# Side-chain substitutions in a minibinder against an NTF2 family protein

The target is a nuclear transport factor 2 (NTF2) family protein from Actinomycetes, possibly a single domain of it: MRSEHESLVRNLLDAIARDVPAEEVAAYWHPEAEQIEYPSVMRPRGHTRGLAEMLDGYQAGSGLLRQQRYDVRNVVDDGAQVAVQLTWTATTALDAGPLPAGSELVAHVAIFYEFRDGRILRQSSYDCYEPVPALA

The starting design is an 83-residue helical minibinder: GEAERARKLAEYAEKLLKVAEKEEDPSLRSIYKSMLRKAVEIYRSPEPDVKAIARHVRAAVGVMLGQGVEDEVVREALEVLKQ

In silico complex, binder last:
Amino acid sequence: MRSEHESLVRNLLDAIARDVPAEEVAAYWHPEAEQIEYPSVMRPRGHTRGLAEMLDGYQAGSGLLRQQRYDVRNVVDDGAQVAVQLTWTATTALDAGPLPAGSELVAHVAIFYEFRDGRILRQSSYDCYEPVPALA
Amino acid sequence: GEAERARKLAEYAEKLLKVAEKEEDPSLRSIYKSMLRKAVEIYRSPEPDVKAIARHVRAAVGVMLGQGVEDEVVREALEVLKQ
Repeated sequence: MRSEHESLVRNLLDAIARDVPAEEVAAYWHPEAEQIEYPSVMRPRGHTRGLAEMLDGYQAGSGLLRQQRYDVRNVVDDGAQVAVQLTWTATTALDAGPLPAGSELVAHVAIFYEFRDGRILRQSSYDCYEPVPALA
Repeated sequence: GEAERARKLAEYAEKLLKVAEKEEDPSLRSIYKSMLRKAVEIYRSPEPDVKAIARHVRAAVGVMLGQGVEDEVVREALEVLKQ
């Protein structure tokens, strides 16, 4: 049986993959939440964002990608944190520089979640993108 | 109406192109410019599709916000997109 925290995380990922409205995404997060993305080839400096900035990015990015999918490979739950290993895939919906619309993106991701009052307080992600030939 | 919204979005696409030139990463700069130039191109077509213009502007704003770009023009464009 999955814990409440694991279920919350899986439901969030599914909601994002279904491109639900930003207010539905917001319900998963604590108001004081932080989203931390460590440096990767697609985000060289990384960033840390509060909930409002995260939601602005989510909403503004709607329509850039389609067919987003999260393939959860493994979940570790120690009662305080949930860690997820997953493969994320998506298809570009628009031309993006040398990357034509219809291009497939693949990232292997490790994500750590912390919680407060039944909501996500912190998400930390490490994204390992597969090479994209058009960007070579 | 739609004509006014299309014009306003294209105006912001031009402003955002100037923001894109500040990006030091050549790949990100190319991505921003590709999307924003397409928005302007669609606006200049014989029968501009306002939804397509908005989609390209929104995509560029989304990538810029996702990369941590802090610029007043980006925030203004986001507000226009919400209308």

The site takes in a target loop around Met42 and Arg43, a helix bearing Asp56 and Ala60, nearby Leu64, and another loop around Leu94 and Ala96. All structures and outcomes here come from computation, and none from experiment. Each variant is compared with the working design, the best one so far.

## Met35 to Leu

Problem: Binder Met35, in helix 2, rests against target Ala96. Does binding survive its substitution by Leu intact?

Solution: Yes, and it is predicted to improve. Leu35 touches target Leu94 as well as Ala96, so its branched shape probably suits this nonpolar patch. Leu35 enters the working design.

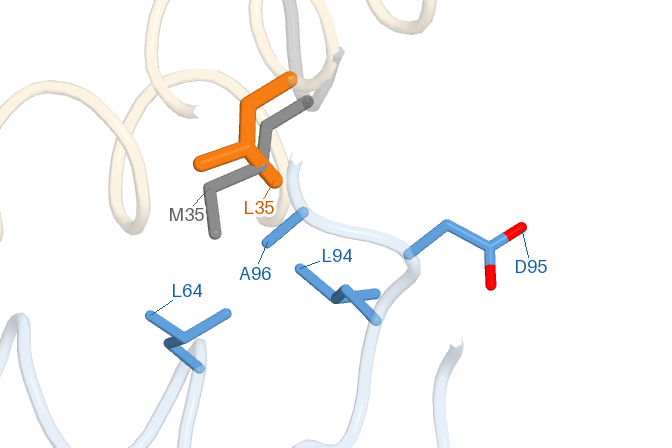
Met35 to Leu beside target Leu64, Leu94 and Ala96, with the old side chain gray, the new one orange and target residues blue. Here and below, any dashes link polar atoms that lie close in one sampled model; the discussion ignores those that don't recur across predictions.

## Leu78 to Lys

Problem: Binder Leu78, in helix 4, lies against target Asp56. True or false: Lys here would boost affinity.

Solution: False; predicted affinity goes down. Lys78 forms a salt bridge with target Asp56, but binder Leu35 loses target Ala96, and binder Gln67 loses its hydrogen bond to target Met42. These losses may outweigh the gains.

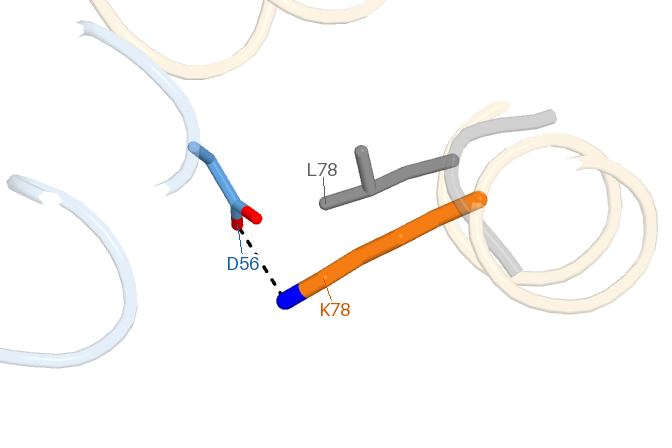
Leu78 to Lys beside target Asp56.

## Glu23 to Trp and Leu35 to Tyr

Problem: Binder Glu23, in a loop, forms a salt bridge with target Arg45, while binder Leu35 meets target Leu94 and Ala96. Do Trp23 and Tyr35 make a better binder?

Solution: No, a far poorer one is predicted, with no reliable placement on the target. The lost charge or the added bulk could be responsible, and neither substitution can be singled out.

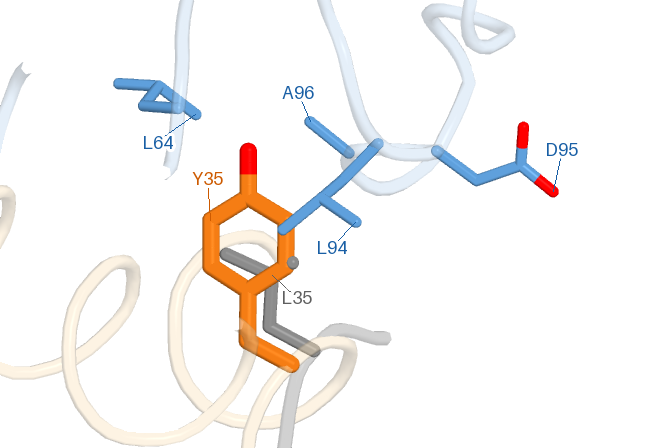
Leu35 to Tyr beside target Leu64, Leu94 and Ala96.

## Ser34 to Thr and Ala59 to Met

Problem: Binder Ser34 hydrogen-bonds to the backbone of target Gly97, and binder Ala59, in helix 3, touches target Leu64. Would Thr34 and Met59 disrupt binding?

Solution: Yes, modelled binding is severely disrupted, and no convincing complex emerges. Both side chains grow, so crowding at either position is plausible.

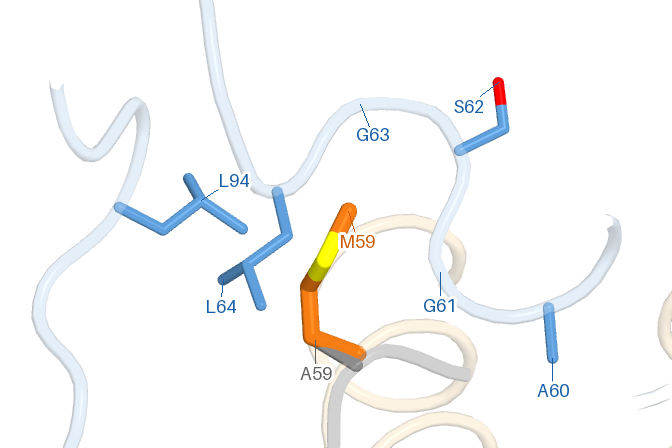
Ala59 to Met beside target Ala60, Leu64 and Leu94.

## Glu23 to Pro

Problem: Binder Glu23 pairs with target Arg45. Does binding survive Pro here intact?

Solution: No, it is predicted to weaken. Pro23 makes no lasting target contact, and binder Gln67 no longer rests on target Arg43. New contacts from helix 2 to target Met42 and Pro98 apparently cannot make up for the salt bridge.

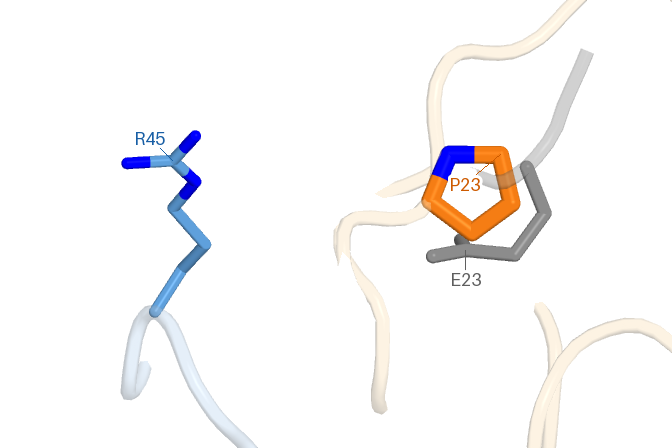
Glu23 to Pro beside target Arg45.

## Leu28 to Ile and Arg58 to Ser

Problem: Binder Leu28, in helix 2, touches target Pro44, and binder Arg58, in helix 3, leans on target Ala60. True or false: Ile28 with Ser58 would boost affinity.

Solution: True, predicted affinity rises sharply. Ile28 keeps target Pro44, and Ser58 hydrogen-bonds to the backbone of target Ala60. Binder Asp25 gains target Pro44, binder Ser34 bonds to the backbone of target Asp95, and binder Leu35 trades target Ala96 for Leu64. The binder may be seating more snugly, though the credit belongs to the pair. Both substitutions are carried forward.

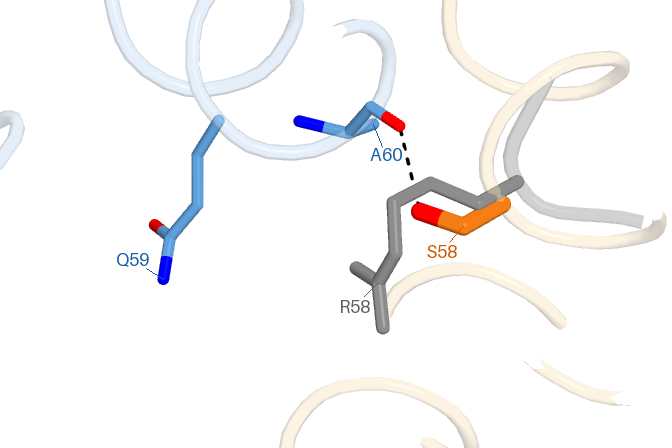
Arg58 to Ser beside target Gln59 and Ala60.

## Asp25 to Tyr

Problem: Binder Asp25, in a loop, sits against target Pro44. Is the Tyr variant a better binder than the working design?

Solution: No, they are predicted to be on par. Tyr25 reaches target Arg45 as well as Pro44, but the extra contact seems to add little. Asp25 stays.

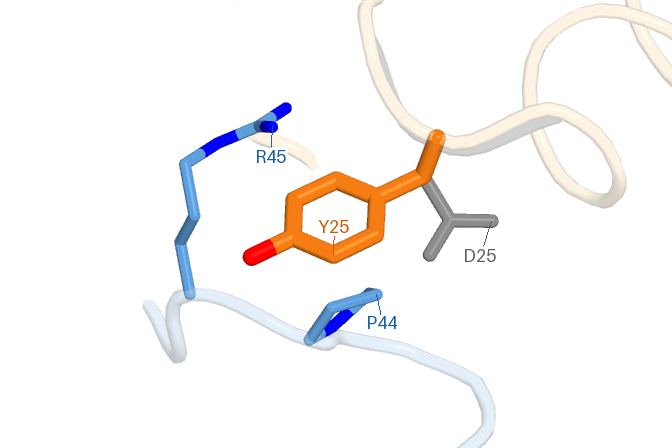
Asp25 to Tyr beside target Pro44 and Arg45.

## Ile31 to Tyr and Gly66 to Glu

Problem: Binder Ile31, in helix 2, contacts target Ala96, and the backbone of binder Gly66, in helix 3, hydrogen-bonds to target Arg43. Would Tyr31 and Glu66 disrupt binding?

Solution: Yes, predicted binding suffers greatly, leaving the bound arrangement uncertain. Tyr may be too large, or the backbone may need glycine's flexibility; this variant cannot separate the two.

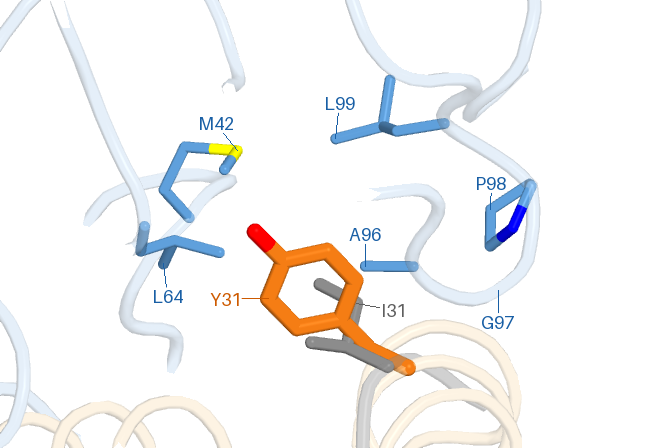
Ile31 to Tyr beside target Met42, Leu64, Ala96 and Pro98.

## Gln67 to Trp

Problem: Binder Gln67, in helix 3, hydrogen-bonds to the backbone of target Met42 and lies along target Arg43. Does binding survive Trp here intact?

Solution: No, computed binding weakens greatly. Trp67 keeps both interactions, adding packing against target Met42 and a backbone hydrogen bond to target Arg45. However, binder Asp25, Ser34 and Leu35 lose target Pro44, Asp95 and Leu64, respectively. The large ring probably wins local contacts by displacing the rest of the binder.

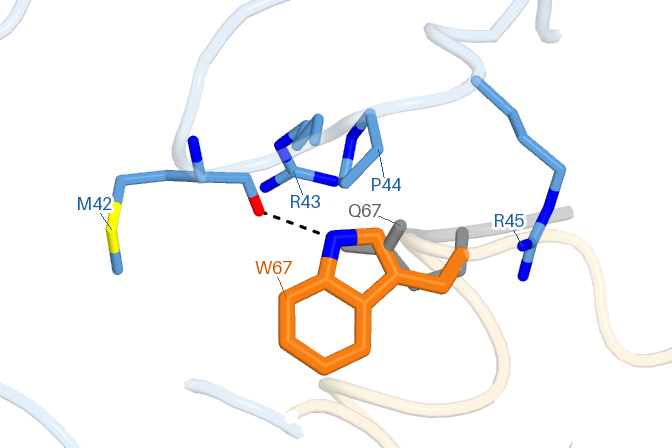
Gln67 to Trp beside target Met42, Arg43, Pro44 and Arg45.

## Ser27 to Leu

Problem: Binder Ser27, in helix 2, only grazes target Leu135. True or false: Leu here would boost affinity.

Solution: True, predicted affinity goes up. Leu27 settles against target Pro98 and Leu135. Covering these nonpolar groups likely outweighs the lost hydrogen bond from binder Ser34 to target Asp95. Leu27 joins the working design.

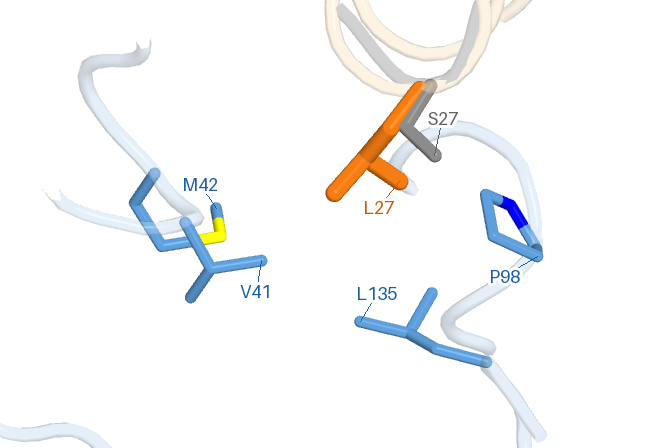
Ser27 to Leu beside target Pro98 and Leu135.

## Lys82 to Thr

Problem: Binder Lys82, in helix 4, forms a salt bridge with target Asp56. Does Thr here make a better binder?

Solution: No, the predictions are on par, although Thr82 has no stable target contact. A salt bridge so near the chain's end may be too exposed to contribute much. Lys82 stays.

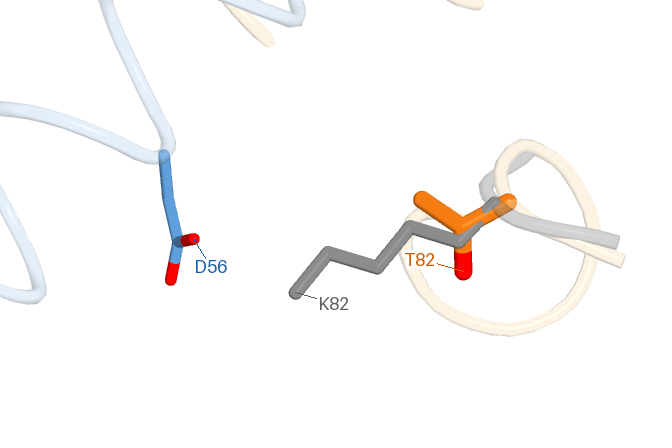
Lys82 to Thr beside target Asp56.

## Leu27 to Glu

Problem: Binder Leu27 lies against target Pro98 and Leu135. Would Glu here disrupt binding?

Solution: Yes, predicted binding weakens. Glu27 merely brushes target Leu135, and binder Ile28 loses a contact with target Met42. A carboxylate, which prefers water, is probably a poor partner for this nonpolar patch.

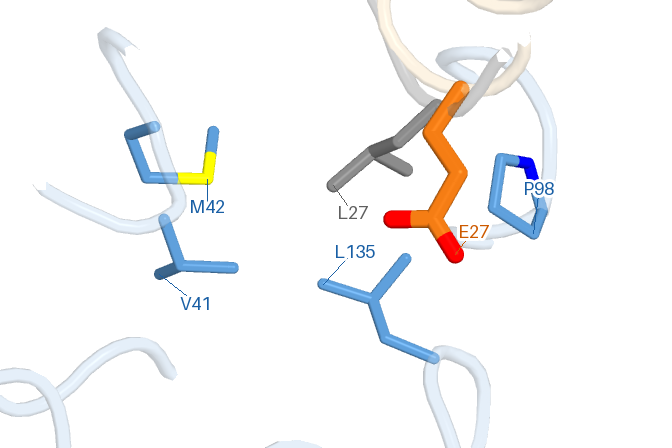
Leu27 to Glu beside target Met42, Pro98 and Leu135.

## Asp25 to Pro

Problem: Binder Asp25 touches target Pro44. Does binding survive Pro here intact?

Solution: No, it is expected to weaken. Pro25 still touches target Pro44, so the contacts do not explain the drop. Proline may restrict the binder's loop unfavorably.

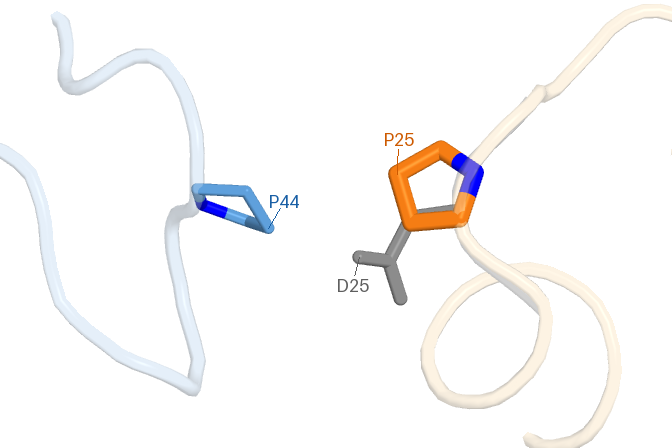
Asp25 to Pro beside target Pro44.

## Ser30 to Asp and Leu65 to Ile

Problem: Binder Ser30, in helix 2, skims target Gly97 and Pro98, while binder Leu65, in helix 3, rests on target Asp56 and Gly57. True or false: Asp30 with Ile65 would boost affinity.

Solution: False; predicted affinity stays level. Asp30 remains marginal, and Ile65 keeps both contacts while adding target Glu53. The fit seems little changed, and neither substitution is kept.

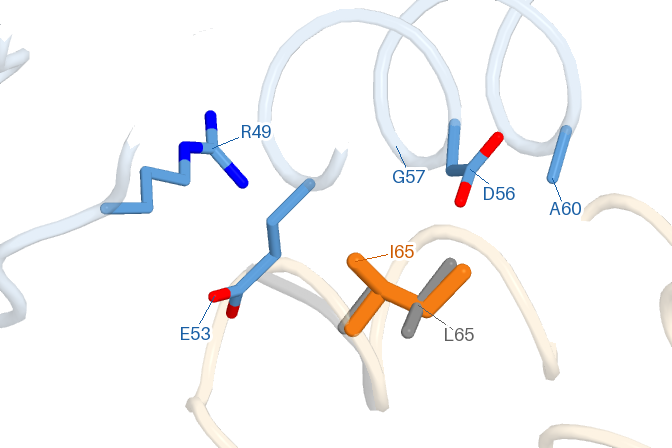
Leu65 to Ile beside target Glu53, Asp56 and Gly57.

## Glu23 to Asp

Problem: Binder Glu23 still pairs with target Arg45. Does the shorter Asp make a better binder?

Solution: No, the two are predicted to be comparable. Asp23 preserves the salt bridge, suggesting that charge matters more here than length. Glu23 stays.

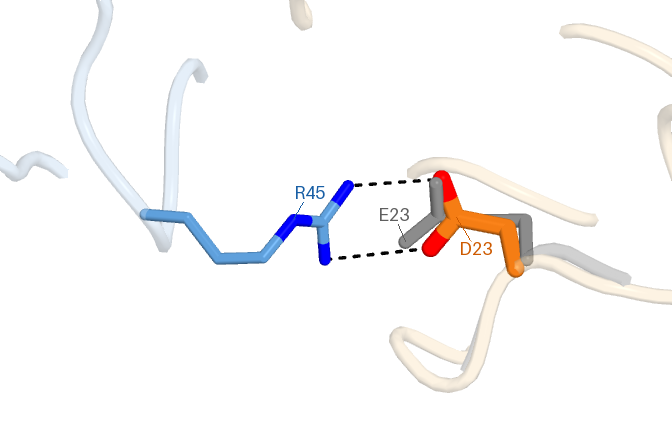
Glu23 to Asp beside target Arg45.

## Ser30 to Phe

Problem: Binder Ser30 scarcely reaches target Gly97 and Pro98. Would Phe here disrupt binding?

Solution: No, modelled binding looks undisturbed. Phe30 lies against both residues without a clear benefit, perhaps because it sits at the rim of the interface. Ser30 stays.

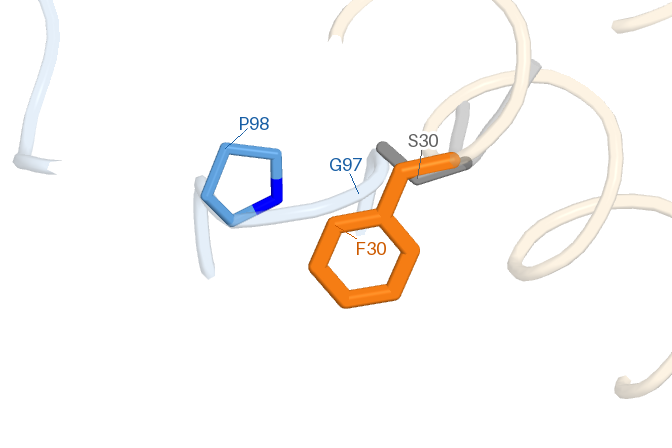
Ser30 to Phe beside target Gly97 and Pro98.

## Leu27 to Phe and Arg55 to Lys

Problem: Binder Leu27 meets target Pro98 and Leu135. Binder Arg55, in helix 3, hydrogen-bonds to the backbone of target Gly63 and touches target Leu94. Does binding survive Phe27 and Lys55 intact?

Solution: Yes, predicted binding is about the same. Phe27 adds target Val41, Met42 and Leu99, while Lys55 touches target Gly63 and Leu94 without the hydrogen bond. A gain may cancel a loss, or both substitutions may be neutral. Neither is kept.

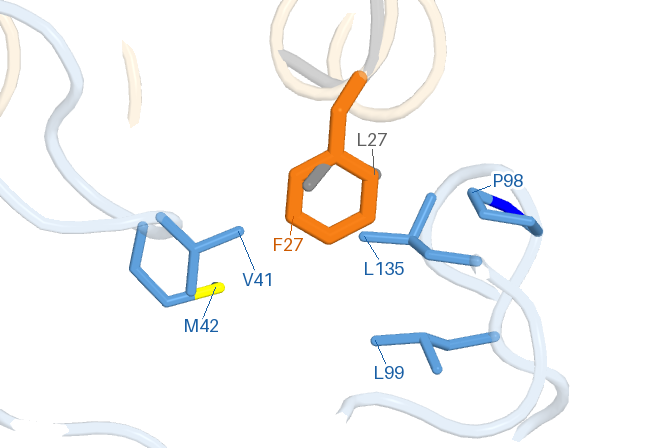
Leu27 to Phe beside target Val41, Met42, Pro98, Leu99 and Leu135.

## What this target wants from a binder

The best design carries Ser27 to Leu, Leu28 to Ile, Met35 to Leu and Arg58 to Ser. Its interface is modelled with confidence, and it is predicted to bind far better than the start.

Its sequence is: GEAERARKLAEYAEKLLKVAEKEEDPLIRSIYKSLLRKAVEIYRSPEPDVKAIARHVSAAVGVMLGQGVEDEVVREALEVLKQ

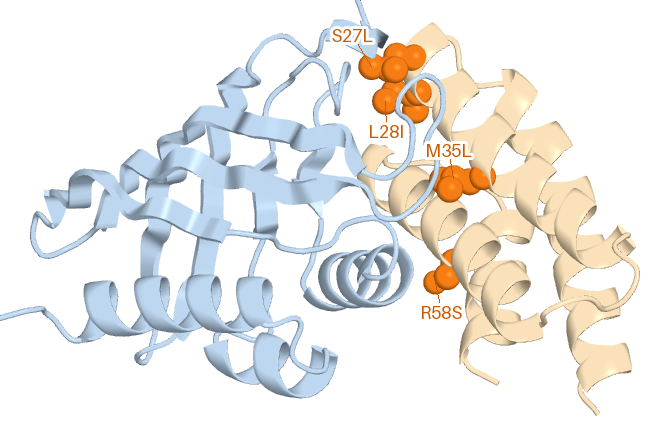
The final complex, with the target pale blue, the binder pale orange and side chains that differ from the start as orange spheres.

The predictions favor medium-sized nonpolar side chains along binder helix 2: Leu27 against target Pro98 and Leu135, Ile28 against target Met42 and Pro44, Ile31 against target Ala96, and Leu35 against target Leu64 and Leu94. They also favor an acid at binder position 23 facing target Arg45. Binder Ser34, Arg55, Ser58 and Gln67 supply hydrogen bonds to the target's backbone, although the benefit of Ser58 is seen only together with Ile28. Binder positions 30, 65 and 82 appear more forgiving.

In the binder, the predictions disfavor Pro at 23 or 25, Glu at 27, Trp at 67 and Lys at 78. Larger side chains at 31, 34, 35, 59 and 66 also call for caution, though each fares badly only as part of a pair. Added contacts alone do not ensure better predicted binding, so each substitution is best judged across the whole interface.